Substitutions in a minibinder against a Natronorubrum BFN domain protein

The target was a BFN domain-containing protein from Natronorubrum, possibly just one domain of it. Its binding site combined nonpolar strand residues with neighbouring loops and helices, several carrying charged side chains.

Target sequence: MQASIDAVRVAGTPQGPVPVVVLEVADEDDVVPIFIGFNEATSIARGLEAEDIGRPLTHDLLLDVMEELGSRVDRVVVNEIKERSDGRGGTYIADLHVQTPRGETVIDCRPSDSLALAARTNVPIEITEDVFEDGRDESETFEQLEDIRTVTGEM

Starting minibinder, 94 residues: MSREEKLELVEELLELIEEMRRALEDEEKSPFSNILEANKYFEKFRELAEEIGIKIPEFPYEEDITPRGFIRFFKFYLKFFQGELEEIREELEQ

Predicted complex (target, then binder):
Amino acid sequence: MQASIDAVRVAGTPQGPVPVVVLEVADEDDVVPIFIGFNEATSIARGLEAEDIGRPLTHDLLLDVMEELGSRVDRVVVNEIKERSDGRGGTYIADLHVQTPRGETVIDCRPSDSLALAARTNVPIEITEDVFEDGRDESETFEQLEDIRTVTGEM
Amino acid sequence: MSREEKLELVEELLELIEEMRRALEDEEKSPFSNILEANKYFEKFRELAEEIGIKIPEFPYEEDITPRGFIRFFKFYLKFFQGELEEIREELEQ
């Protein structure tokens, strides 16, 4: 299923405030929220802004190295590893599809890192049907949450 | 703090656990909404738990966890506190 990054929000949890990236899904009203780290959330938000801040961050450096090696990101696929004991819920993972001079390769990575790269490259983001069915939520739930950009004070 | 005051706090903490469990198990709302609702009760729980000296361990959060996975960890977290509080209540009621 095709998806796009809607926003990066902050939600209250027993651990304190936690960033959540919200994925819009093509032809669907529901969204898919993913809990991520603050560093990765900041990186995704900067990638969506497309602002040049003078020095490359880690994800910018990664893309620069890939380009120098004749490679590029083609697309990202978000998938889920289900818990074996009960078959419900688990951990999201991502497949980073990279075109190299020798052909396509697939690199396992965190969804947060893959989305930070997609935000910079504007490559297709896909999610599996399992991710959508297990992770779908009403978009209204997230509209009241604060955007991470307003929390950090950067515009 | 008197024995009676401590027992009242223990009972209030046990009630908050039931409110959080009810919120996490609400099948008419989304899993993410259930987490947000339960956390409102957890904020009060934390405040009161500190008054009676219960240490609150770090929540076993991992990045990229699904909302249903988060709920499972939240329920396990509540089960830990329920056991601690029930033991304290038994000691106070002797």

All structures and outcomes here were computed, not measured: each effect came from comparing predicted interfaces. Every variant was built on the best binder so far, called the template.

1. P31L/Y61R changed a helix 2 proline that only grazed target D137, and a loop tyrosine that lay against target Q15, V18 and F35 and hydrogen-bonded to the I36 backbone. Predicted affinity fell sharply. The variant could not be placed reliably, so its contacts were unknown. Putting a charge against a largely nonpolar patch was a plausible cause, although P31L may have contributed.

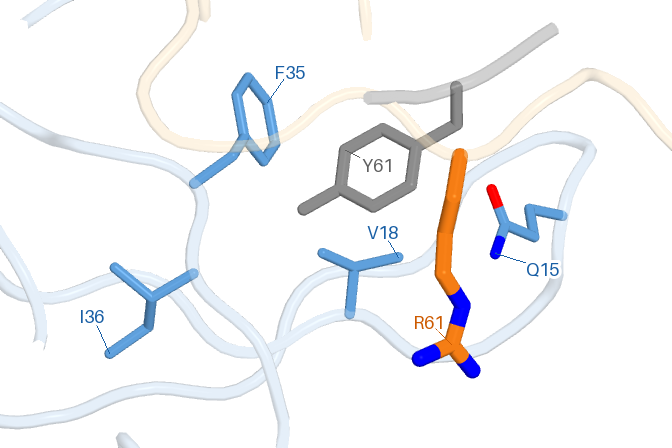
Y61R overlaid on the template's pose near target Q15, V18, F35 and I36, with the old side chain gray, the new one orange and target residues blue. Throughout, dashed lines are the polar contacts of just the one model drawn; a bond that most other predictions lack is treated as absent in the text.

2. Y61M/D64R replaced the same tyrosine and a loop aspartate, which made backbone hydrogen bonds with target F35 and Y92 and touched Y92 and P111. The modelled interaction got much weaker. Binder M61 still reached target V18 and F35 but lost Q15 and the bond to I36, and binder I35 left target F35. R64 kept the backbone bonds and added contact with target T91 and R110. Losing the tyrosine, bringing two arginines together, or both could have been responsible.

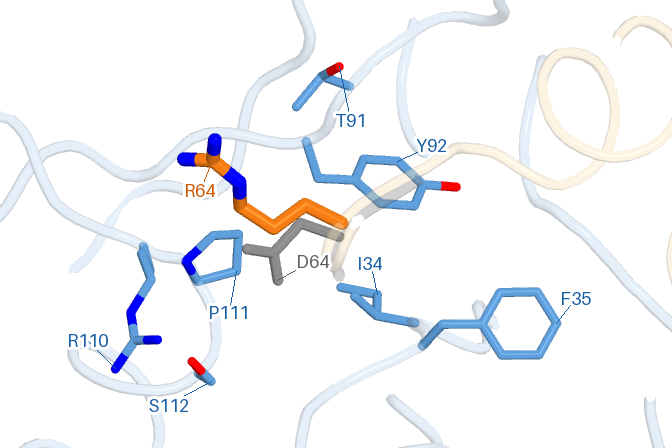
D64R beside target F35, T91, Y92, R110 and P111.

3. F74I exchanged a helix 3 phenylalanine that rested on target P14. This substitution alone was expected to hurt badly. Isoleucine still touched P14, but contacts shifted elsewhere: binder R46 lost its hydrogen bond to the P14 backbone, for example, while binder I35 gained target T13. Aromatic faces stack well on proline rings, and a branched aliphatic side chain probably seated this target loop less well.

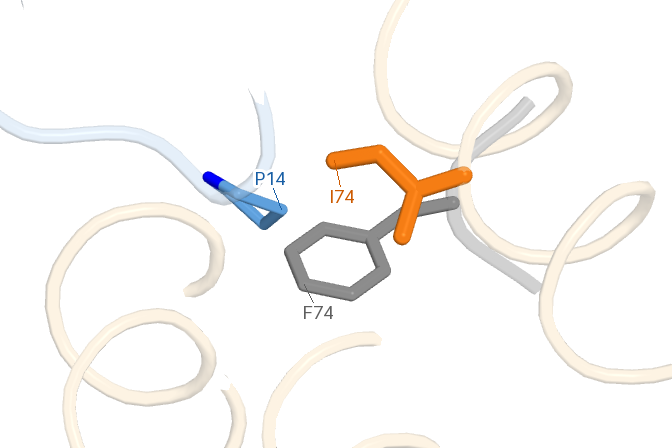
F74I next to target P14.

4. P31M/F74H altered the proline at the edge of target D137 and the phenylalanine on target P14. The result was a large fall in predicted affinity. M31 hardly reached the target, while H74 touched target P14 and Q15. Despite some new contacts elsewhere, binder F59 and F70 both came away from P14. A smaller, more polar ring may have disturbed the aromatic cluster, though its effect was not separated from that of P31M.

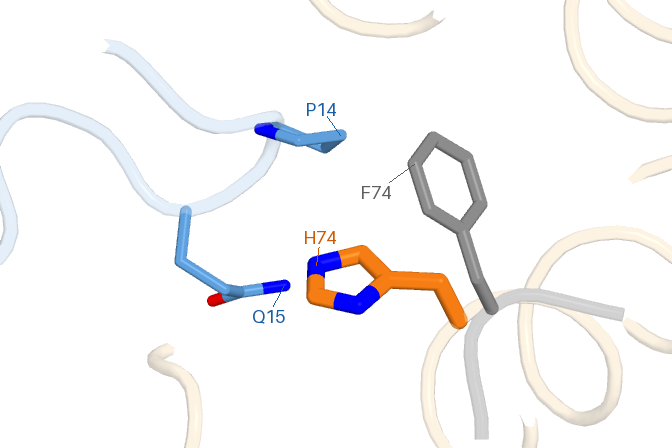
F74H with target P14 and Q15.

5. F42H changed another phenylalanine touching target P14, this one in helix 2. The modelled interaction weakened. Histidine kept the contact, but binder F70 lost P14 and binder S30 no longer lay against target D137. The likely reading was that the pocket around the proline preferred a nonpolar ring.

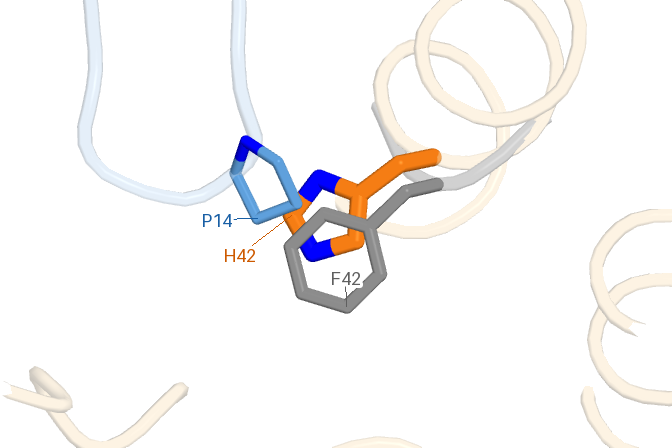
F42H beside target P14.

6. S30Q/F74L replaced a loop serine, which touched and hydrogen-bonded to target D137, and the helix 3 phenylalanine on target P14. Predicted affinity dropped steeply. Q30 touched D137 without the hydrogen bond, and L74 stayed on P14. Binder R46 and F59 lost their hold on that proline, and binder S33 lost its bond to target T141. The resemblance to F74I pointed to the missing ring, without excluding a cost from S30Q.

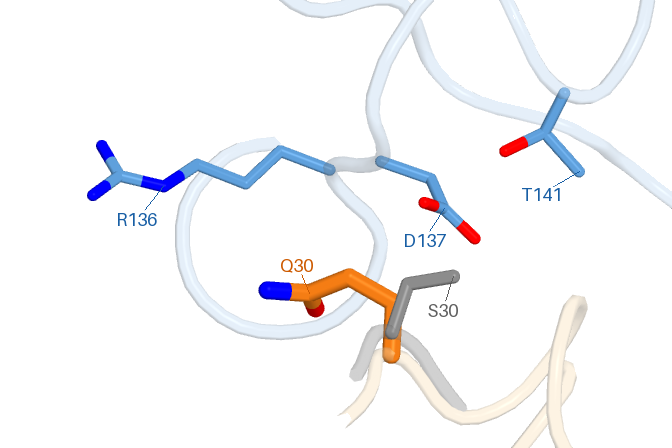
S30Q near target R136, D137 and T141.

7. F32M/S33A changed neighbours in helix 2. F32 sat among target A11, V20, P33, F35, F142 and L145, with its backbone bonded to D137, while S33 hydrogen-bonded to target T141. The modelled interaction got stronger, and this variant became the template. M32 kept the backbone bond and touched target F35, T141 and F142, whereas A33 only brushed T141. Binder S30 took over the hydrogen bond to T141 and reached E138, and binder L36 met target L145. Flexible methionine may have let the helix settle better, but neither substitution was tested alone.

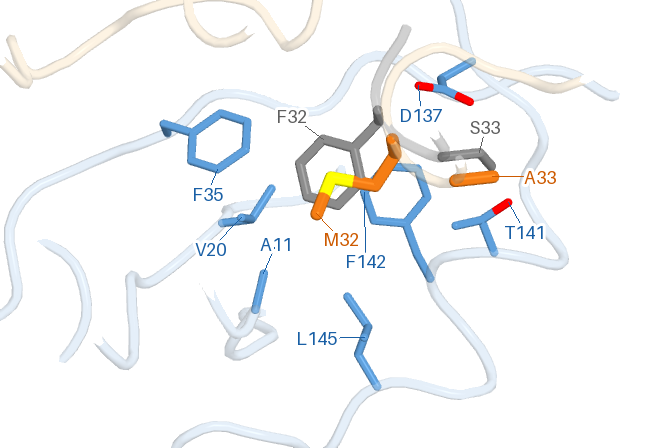
F32M/S33A among target A11, V20, F35, D137, T141, F142 and L145.

8. I35Y/T66G swapped a helix 2 isoleucine lying on target F35 and a loop threonine lying on target Y92. Together they were expected to hurt. Y35 turned to target G12, bonding to its backbone, and G66 made little contact. Binder N39 also stopped resting against target G12 and T13. The new hydrogen bond apparently did not repay the lost packing, and glycine may have loosened the loop.

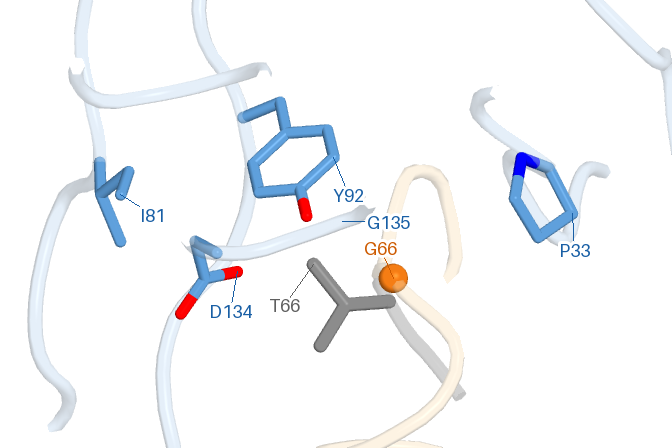
T66G with target P33, I81, Y92, D134 and G135.

9. R68K/F74Y made conservative changes in helix 3, where R68 hydrogen-bonded to the target D134 backbone and F74 touched target P14. Predicted affinity fell. Lysine lost the hydrogen bond, tyrosine stayed on P14, and binder I65 gained target G90. The cost could have come from the lysine or from adding a hydroxyl to a nonpolar cluster.

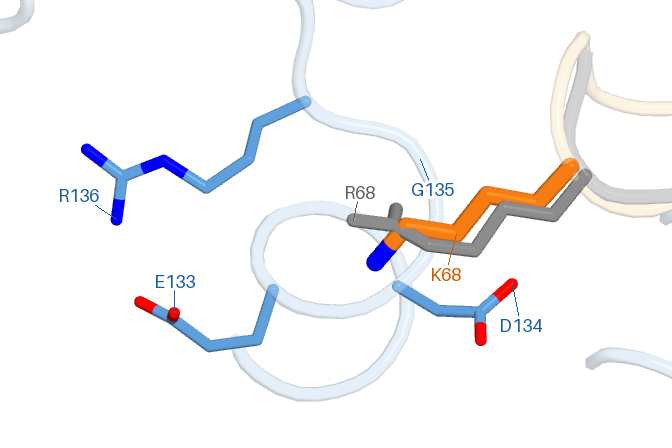
R68K alongside target E133, D134, G135 and R136.

10. R68H replaced only the arginine bonded to the target D134 backbone. Predicted affinity stayed about level, and the template was kept. Histidine scarcely reached D134, so that bond seemed dispensable. This made F74Y the likelier, though unproven, cause of the previous result.

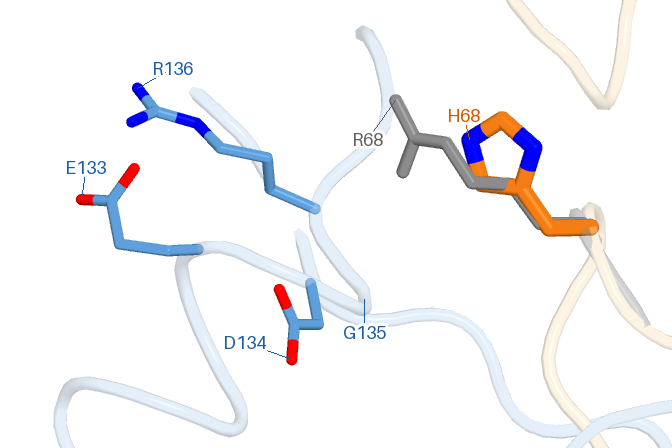
R68H alongside target E133, D134, G135 and R136.

11. N39G removed a helix 2 side chain that hydrogen-bonded to the target G12 backbone and lay against G12 and T13. The modelled interaction became far weaker. Glycine made only marginal contact with G12, and binder S30 lost its bond to target T141. Asparagine probably anchored the target loop leading into P14, and glycine could also have destabilized the binder helix.

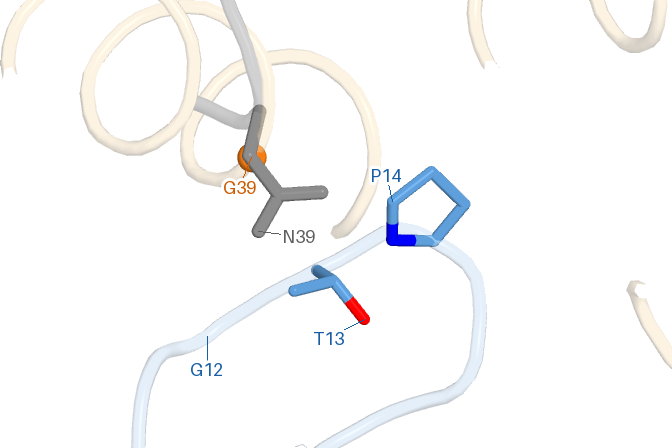
N39G facing target G12, T13 and P14.

12. P67V changed the proline at the start of helix 3, which sat on target P33 and F35. Predicted affinity rose, and the substitution joined the template. Valine touched the same residues, while neighbouring binder T66 regained a backbone hydrogen bond with target G90 that had disappeared in variant 7. Removing proline's constraint may have eased the loop's fit while preserving nonpolar contact.

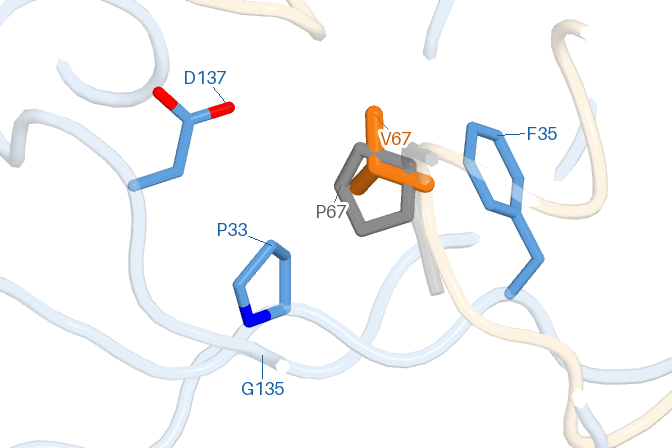
P67V with target P33, F35, G135 and D137.

13. T66S trimmed the loop threonine, which now touched target I81, G90 and Y92 and paired with the G90 backbone. The change was expected to help and was carried forward. Serine kept the backbone pairing and the Y92 contact, and added a side-chain hydrogen bond to the G90 backbone. Salt bridges from binder E62 to target R84 and from binder R72 to target E83 disappeared. A less crowded hydroxyl, which glycine could not have offered, plausibly explained the gain.

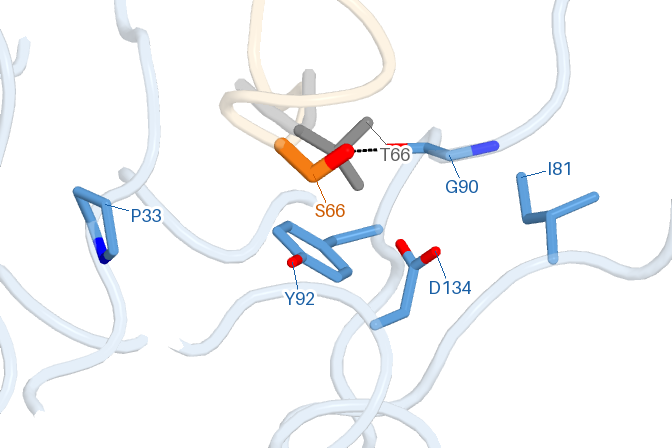
T66S near target P33, I81, G90 and Y92.

14. D64Q/I65V altered adjacent loop residues, both paired with the backbone of target F35. D64 also bonded to target Y92 and S112 and touched P111. The modelled interaction was essentially unchanged, so neither substitution was adopted. Those contacts all persisted, while Q64 reached target R110 and V65 leaned on F35. This stretch seemed to work largely through its backbone, leaving room for modest side-chain changes.

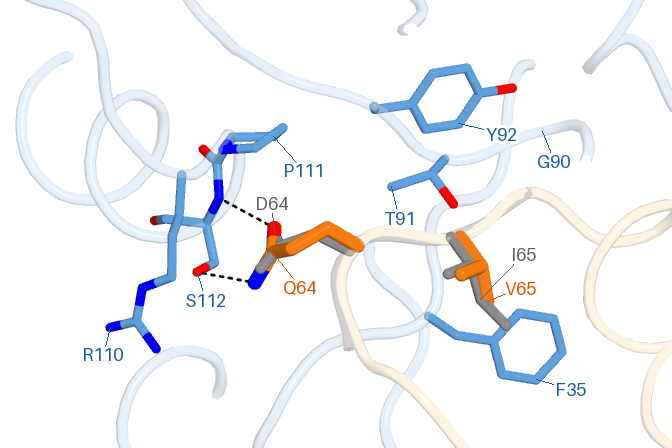
D64Q/I65V beside target F35, Y92, R110, P111 and S112.

15. L36V/F76E replaced a helix 2 leucine touching target L145 and a helix 3 phenylalanine with no consistent target contact. Predicted affinity hardly moved, and the template stood. E76 formed a salt bridge with target R88, but V36 nearly lost L145 and binder N39 lost its bond to target G12. Gains and losses may have cancelled, or each may have been minor.

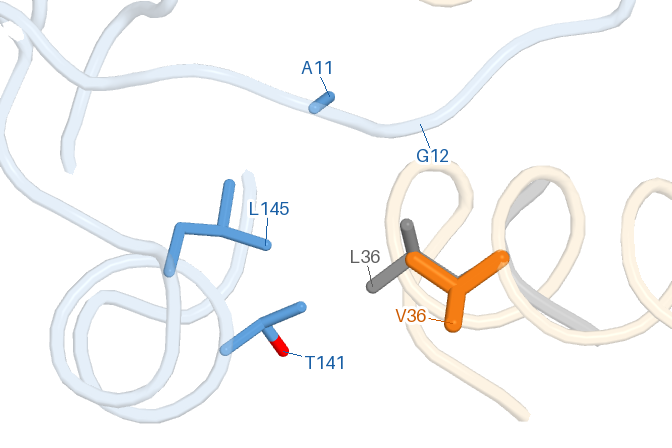
L36V near target A11, G12, T141 and L145.

The best design was variant 13, carrying F32M/S33A/T66S/P67V, with a predicted affinity far above that of the starting binder and a confidently modelled interface.

Final sequence: MSREEKLELVEELLELIEEMRRALEDEEKSPMANILEANKYFEKFRELAEEIGIKIPEFPYEEDISVRGFIRFFKFYLKFFQGELEEIREELEQ

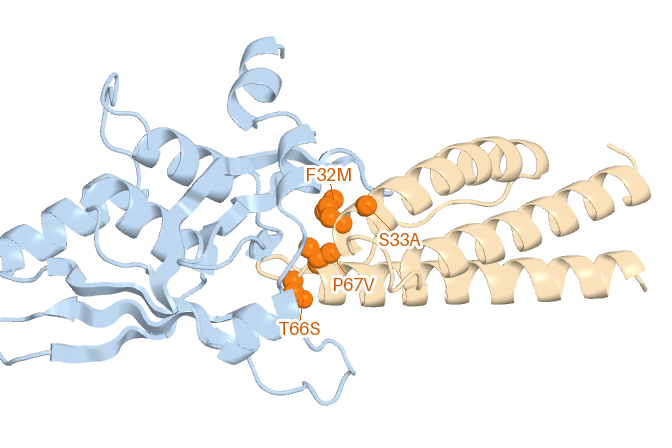
The final complex, with the target pale blue, the binder pale orange and side chains that differ from the start shown as orange spheres.

The predictions favored an aromatic pocket around target P14, built from binder F42, F59, F74 and Y77, with N39 holding the adjacent target G12 and T13. The evidence was clearest for phenylalanine at 42 and 74 and asparagine at 39. Target F35 was covered by the nonpolar surfaces of binder M32, I35, Y61, V67 and F70. Here the models preferred valine to proline at 67, and methionine at 32 together with alanine at 33. Binder residues 64 to 66 paired with the target backbone, with serine the preferred side chain at 66.

The predictions argued against aliphatic or polar replacements in the P14 pocket and against glycine at 39. Replacing Y61, or introducing arginine at 64, tyrosine at 35, glutamine at 30 or glycine at 66, also looked unfavorable, as did replacing P31, though these were seen only in paired substitutions. Position 68 tolerated histidine, and a variant with an added peripheral salt bridge brought no net gain. Overall, the models favored well-fitted nonpolar packing and hydrogen bonds to the target's backbone.